Side-chain changes in a nanobody designed against a bacterial ferredoxin

The nanobody covered a patch of loops and strands on a bacterial ferredoxin, formed largely by the target's C-terminal stretch and extended by two earlier segments of its chain. All structures and outcomes here were computed by structure prediction, and nothing was measured in a laboratory.

Target sequence: METELKAAVASLGLEQYRRHIFLCADQTEAKCCAKEAGLAAWEFLKARLKELKLVGPEPLVFRTKANCLRVCVQGPVAVVYPEGVWYHSCHPPVLERIIQEHLIGGRVVTEFAFATNPHFGPA

Starting nanobody: QVQLQESGGGLVQAGGSLRLSCAASGNSISTYEMGWYRQAPGKEREFVAGILVFTTKYADSVKGRFTISRDNAKNTVYLQMNSLKPEDTAVYYCAAYDKLTRTRYWGQGTQVTVSS

Folding the sequences together gives this model.
Amino acid sequence: METELKAAVASLGLEQYRRHIFLCADQTEAKCCAKEAGLAAWEFLKARLKELKLVGPEPLVFRTKANCLRVCVQGPVAVVYPEGVWYHSCHPPVLERIIQEHLIGGRVVTEFAFATNPHFGPA
Amino acid sequence: QVQLQESGGGLVQAGGSLRLSCAASGNSISTYEMGWYRQAPGKEREFVAGILVFTTKYADSVKGRFTISRDNAKNTVYLQMNSLKPEDTAVYYCAAYDKLTRTRYWGQGTQVTVSS
Repeated sequence: METELKAAVASLGLEQYRRHIFLCADQTEAKCCAKEAGLAAWEFLKARLKELKLVGPEPLVFRTKANCLRVCVQGPVAVVYPEGVWYHSCHPPVLERIIQEHLIGGRVVTEFAFATNPHFGPA
Repeated sequence: QVQLQESGGGLVQAGGSLRLSCAASGNSISTYEMGWYRQAPGKEREFVAGILVFTTKYADSVKGRFTISRDNAKNTVYLQMNSLKPEDTAVYYCAAYDKLTRTRYWGQGTQVTVSS
């Protein structure tokens, strides 16, 4: 593995974080919400996770801006893994609840959840 | 660490109903895949019903008769069993799967016996 990749793995804590939030923002066409609203939500998410010290080399959370998550209504849309919970209307107030209740607290924000992806395992 | 305690099992006549409860302690189950499994004597444990948040799934043999639900405030999952048949006789187990840690927890089980 390249030395630059090893440095990136360490600096981003790629093997340490517990939850990963993907947020639909910066769409080429504004299908789920206005592009400005999606970018505002993304900027809020980045800043807030940094402010709360949830990202970095020993992270609790990882974040990714997605151009499109293929759900093109009631955006901004987000999904949180590994639970696979999909959220609609992820403007800053909703993102704050997702950060506090789900990413930190391990509780789903049910009011804004619209889909999940369960695997009910073998006995 | 999550501990699971089933209750509500017992003896019931065919056509009757029972409601099983699974109380969880040690951690919130809000993000867990919760499920009910059952094992009849001499048989392998089989899936009965599951719930993650609001998404449910049922084994074909219980569809329309059993309903899984949850109460996050009480950290509890329920199995409402209606129109019970002798073939439903088994030990019923509550299970919780934490996708975050990839850890599965099991309760001790509760006996359900359906008489003719």

Residues are numbered sequentially along each chain, without an antibody numbering scheme. In the starting model, the binder's CDR2 lay along target residues A113 to F120, CDR1 reached target E83, G106 to V108 and P118 to F120, and CDR3 met target R18, R19, P82 and E83. Each variant was made from the best design so far and compared with it.

Upon R104->Y in CDR3, the complex was predicted to form about as readily as before. Both side chains only grazed target G121 and P122, suggesting that this peripheral position contributed little. The starting design was retained.

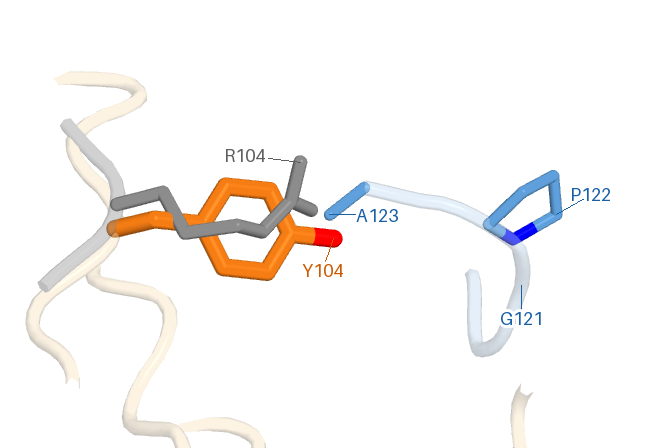
R104->Y beside target G121, P122 and A123, with the old side chain in gray, the new one in orange and target residues in blue. These views use one predicted model apiece and draw its polar contacts as dashes; some don't hold up in repeat predictions, and the text doesn't count them.

L52->Y in CDR2 was a predicted improvement and became the best design so far. Leucine had rested against target T116 and P118. Tyrosine kept those contacts, extended to target E83 and F120, and hydrogen-bonded to the E83 backbone, while binder K99 lost its bonds to the backbones of target E83 and N117. A longer, flat side chain with a polar tip apparently suited this partly nonpolar site.

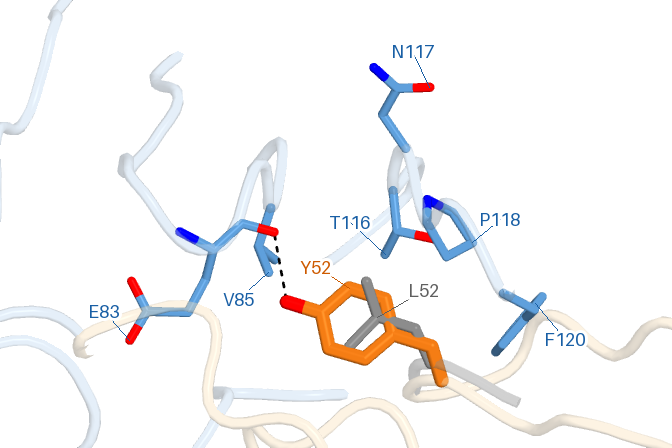
L52->Y with target E83, T116, P118 and F120.

V53->F in CDR2 was predicted to weaken binding greatly. Valine had fitted against target V108 and T116, whereas phenylalanine held only V108. Binder S30 and T31 also lost contacts with target R107, V108 and E83, suggesting that the bulky ring disturbed the seating of CDR1.

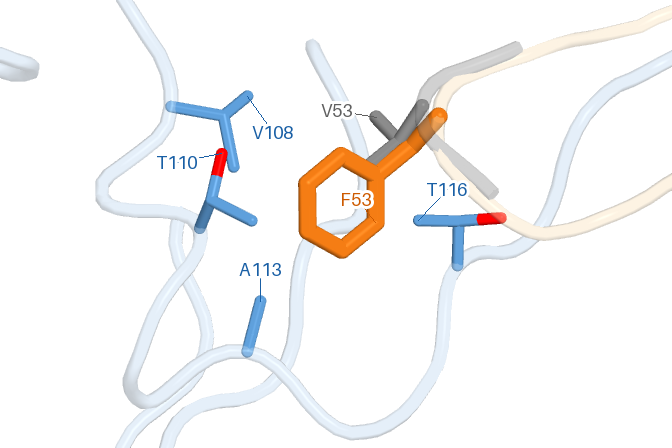
V53->F with target V108 and T116.

Upon V53->L + K57->Y, both in CDR2, the complex was predicted to form far less readily. Binder V53 had contacted target V108 and T116, and K57 had lain against target F120, but the variant could not be placed reliably. Crowding at position 53 would agree with the phenylalanine result, although the two mutations were not separated.

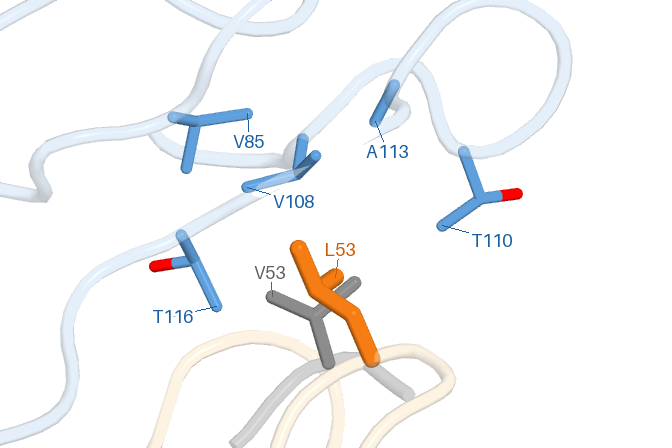
V53->L with target V108, T110 and T116.

E33->F in CDR1 was a large predicted regression. Glutamate had contacted target P118 and F120 and hydrogen-bonded to the H119 backbone. Phenylalanine cannot make that bond, which may explain why no dependable binding arrangement emerged.

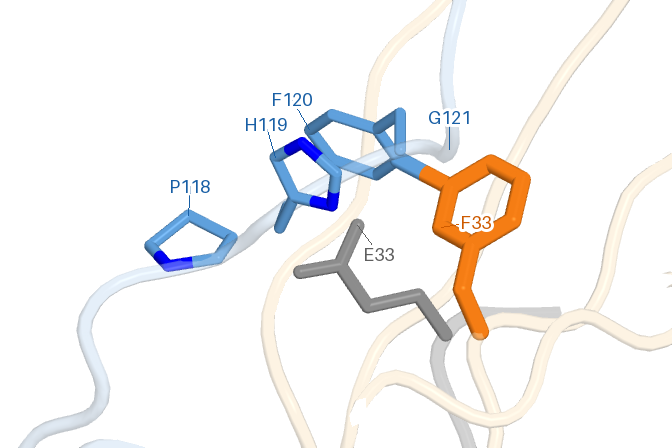
E33->F with target P118, H119 and F120.

Y52->K in CDR2 was predicted to weaken binding sharply. Tyrosine had spanned target E83, T116, P118 and F120, while the lysine variant had no well-defined position on the target. Despite the nearby acidic E83, a flexible, charged chain was evidently a poor substitute for the ring.

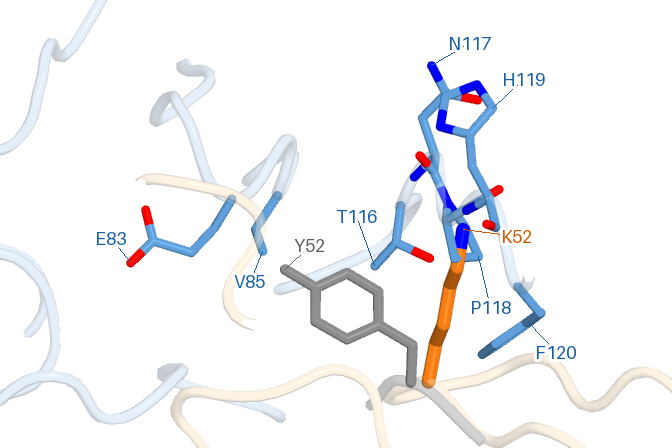
Y52->K, laid onto the earlier design's pose, with target E83, T116, P118 and F120.

Upon L100->F in CDR3, the complex was predicted to form less readily. Both residues lay against target R18, R19 and P82, so the local contacts did not explain the decline. Binder S30 and T31 again lost contacts, possibly because the larger ring shifted the nanobody.

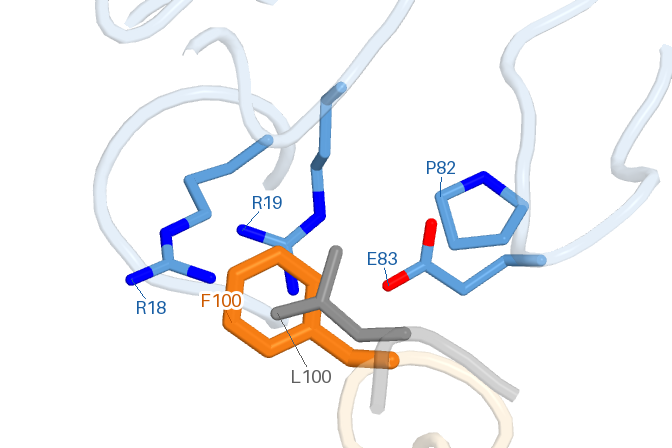
L100->F with target R18, R19 and P82.

Y52->W in CDR2 was a predicted step down from the best design so far. Tryptophan preserved the tyrosine's contacts, including the bond to the target E83 backbone, and added target V85 and V108. The same S30 and T31 contacts disappeared from the binder, however, so the extra bulk may have cost more nearby than it gained locally.

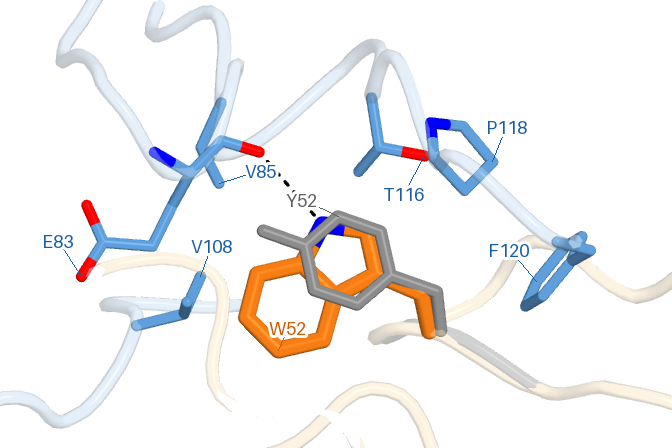
Y52->W with target E83, V85, V108, T116, P118 and F120.

K99->G + R104->Y, both in CDR3, was predicted to weaken binding. Lysine had contacted target P82 and E83, whereas glycine only brushed P82. Either residue at position 104 touched target A123, and the binder's S30 and T31 contacts were lost once more. Since R104->Y had been neutral in the starting design, glycine was the likelier cause, perhaps through lost surface or a looser loop.

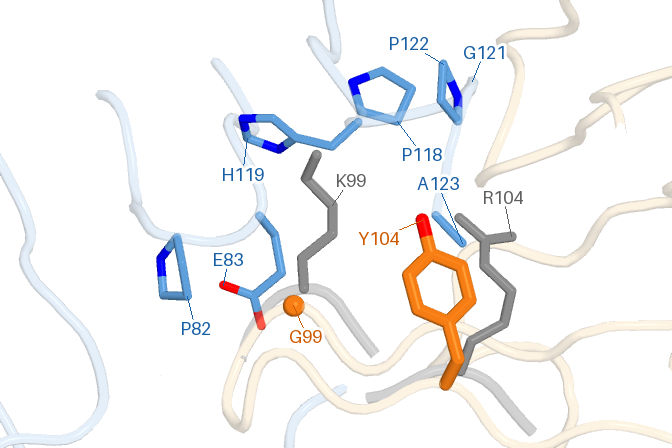
K99->G + R104->Y with target P82, E83, P122 and A123.

Upon I51->F in CDR2, the complex was predicted to form far less readily. Isoleucine had scarcely reached target F120, so lost contact could hardly explain why the variant found no convincing placement. This position usually faces the nanobody core, where a larger ring might distort the base of CDR2.

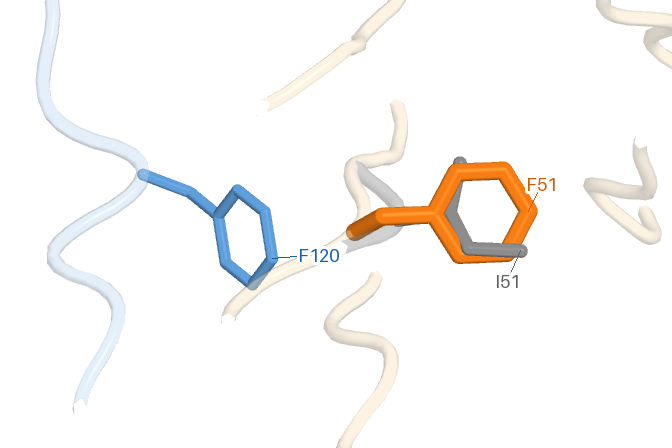
I51->F, laid onto the earlier design's pose, with target F120.

T31->N + K99->A, in CDR1 and CDR3, was a predicted improvement, and both mutations were carried forward. Threonine had contacted target E83, G106 and R107, while asparagine only skimmed the last two. Alanine kept the lysine's contact with target P82 but gave up E83. Elsewhere, binder E33 left target F120 and gained a hydrogen bond to the H119 side chain, against which binder Y97 now rested. This tighter hold on H119 may have brought the gain, although the pair could not show which mutation was responsible. Binder S30 lost its contacts here too, so their loss alone did not account for the earlier declines.

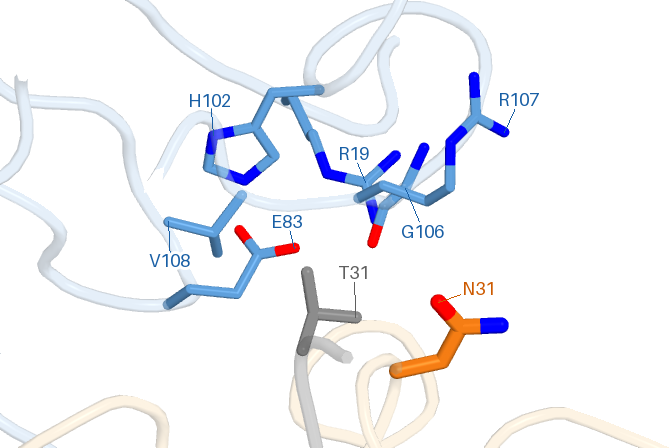
T31->N with target E83, G106 and R107.

S28->T + A99->K, in CDR1 and CDR3, was predicted to weaken binding. Neither residue at position 28 made steady contact, and lysine, like alanine, touched target P82. Binder E33 and Y97, however, lost the recently gained interactions with target H119. This suggested that a short side chain at 99 permitted that arrangement, though an effect of S28->T was not excluded.

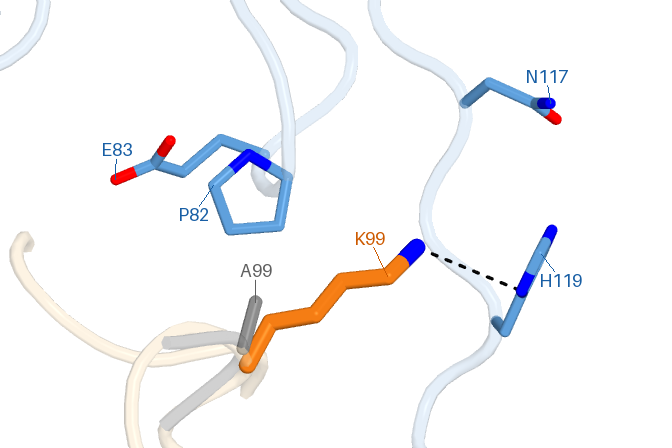
A99->K with target P82, E83 and H119.

Upon G50->L + F54->K, both in CDR2, the complex was predicted to form far less readily. Leucine reached target P118 and F120, where glycine had hardly made contact, but binder Y52 lost F120. Phenylalanine had covered target A113 to T116, whereas lysine offered only a hydrogen bond to the A113 backbone. Either crowding at 50 or the loss of nonpolar cover at 54 could have been responsible.

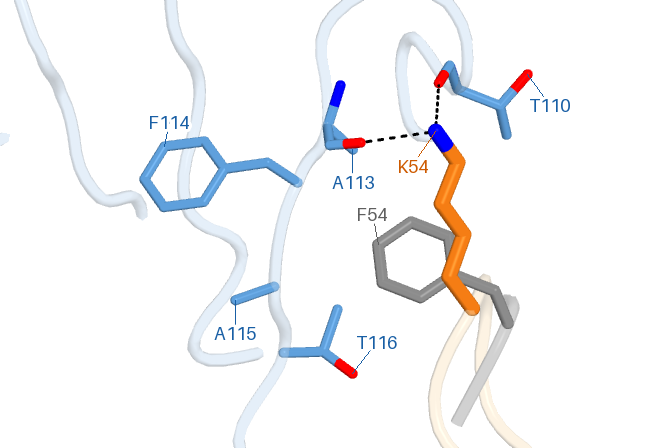
F54->K with target A113, F114, A115 and T116.

Y52->I in CDR2 was a large predicted regression. Tyrosine by then contacted target E83, V85, T116, P118 and F120, of which isoleucine retained only P118 and F120. The short, branched side chain apparently could not span the site.

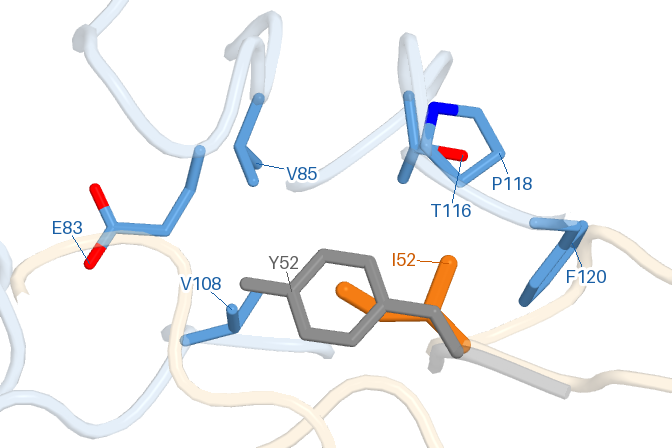
Y52->I with target E83, V85, T116, P118 and F120.

E33->Y + Y97->I, in CDR1 and CDR3, was predicted to weaken binding greatly. Both original residues had engaged target H119. The new tyrosine instead lay along target P118 and F120 to P122, and isoleucine touched target G121. Framework Y37 of the binder also lost its bond to the G121 backbone. The new contacts seemingly did not compensate for releasing H119, though neither mutation was isolated.

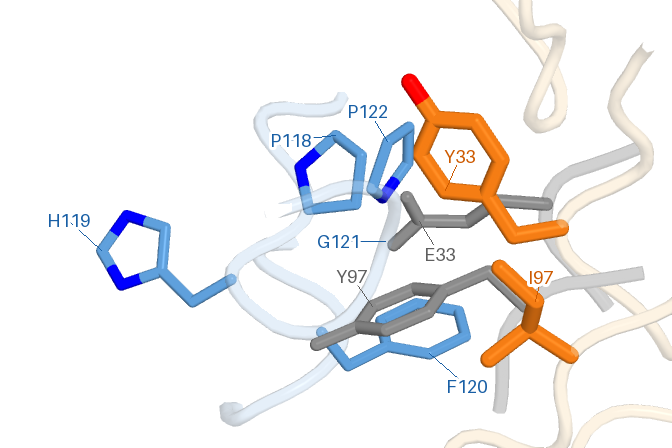
E33->Y + Y97->I with target P118 to P122.

Upon Y52->L + A99->K, in CDR2 and CDR3, the complex was predicted to form far less readily. Tyrosine had bridged target E83 and F120, and alanine had touched target P82, but the variant yielded no trustworthy model of the complex. Both mutations restored starting residues, leaving N31 as the only change, so asparagine by itself appeared to offer no benefit.

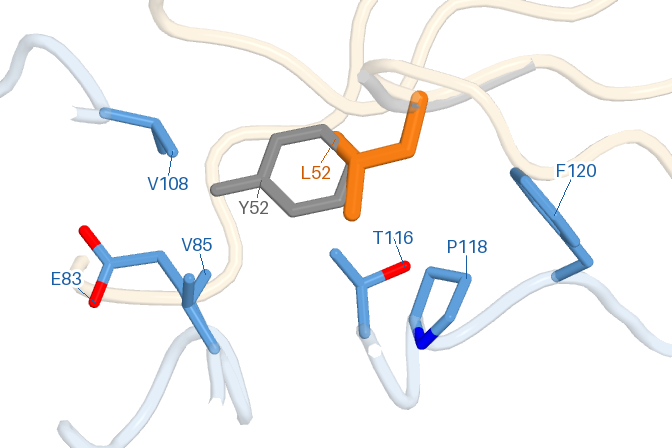
Y52->L, laid onto the earlier design's pose, with target E83, V85, T116, P118 and F120.

T55->H + L100->G, in CDR2 and CDR3, was a predicted regression. Histidine preserved the threonine's hydrogen bond to target T116 and its contact with P118, and added F120. Glycine largely gave up the leucine's contacts with target R18, R19 and P82, which was the more evident loss, although the mutations were only tested together.

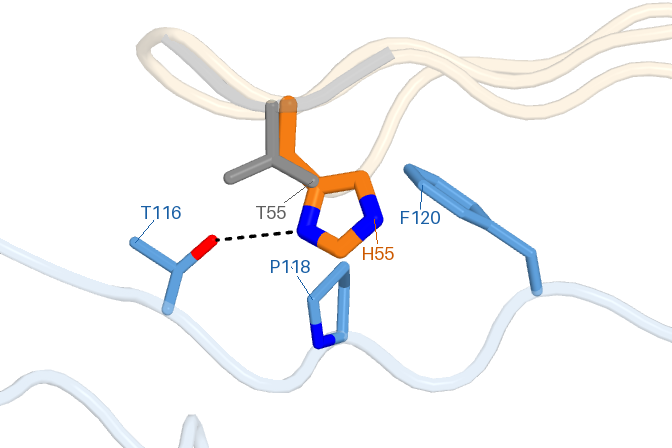
T55->H with target T116, P118 and F120.

The best design overall carried T31->N + L52->Y + K99->A. Its interface was modelled with confidence, and it was predicted to bind far better than the starting nanobody.

Final nanobody: QVQLQESGGGLVQAGGSLRLSCAASGNSISNYEMGWYRQAPGKEREFVAGIYVFTTKYADSVKGRFTISRDNAKNTVYLQMNSLKPEDTAVYYCAAYDALTRTRYWGQGTQVTVSS

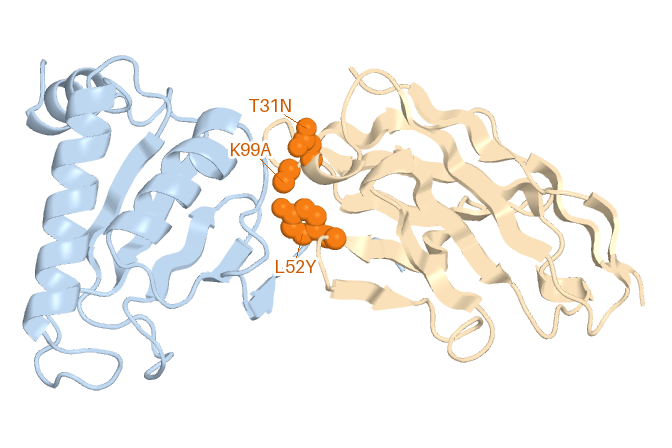
The whole final complex, with the target in pale blue, the binder in pale orange and side chains that differ from the start as orange spheres.

The predictions favored a binder whose CDR2 fitted closely along the target's C-terminal strand and the loop after it. Tyrosine at binder position 52 was the best supported choice, spanning target E83, V85, T116, P118 and F120 and outperforming leucine, isoleucine, lysine and tryptophan. Around it, the models favored a compact valine at 53 against target V108 and T116 and, on evidence from a paired mutation, an aromatic ring at 54 over target A113 to T116. Binder T55 supplied a hydrogen bond to target T116.

Target H119 was best served by a hydrogen-bonding glutamate at binder position 33 with tyrosine at 97 alongside, while framework Y37 and F47 held target F120 and G121. In CDR3, the predictions leaned toward a small alanine at 99 beside target P82 and a medium-sized leucine at 100 against target R18, R19 and P82. They disfavored aromatic residues at 33 and phenylalanine at 51, 53 or 100, and paired mutations cast doubt on glycine at 99 or 100.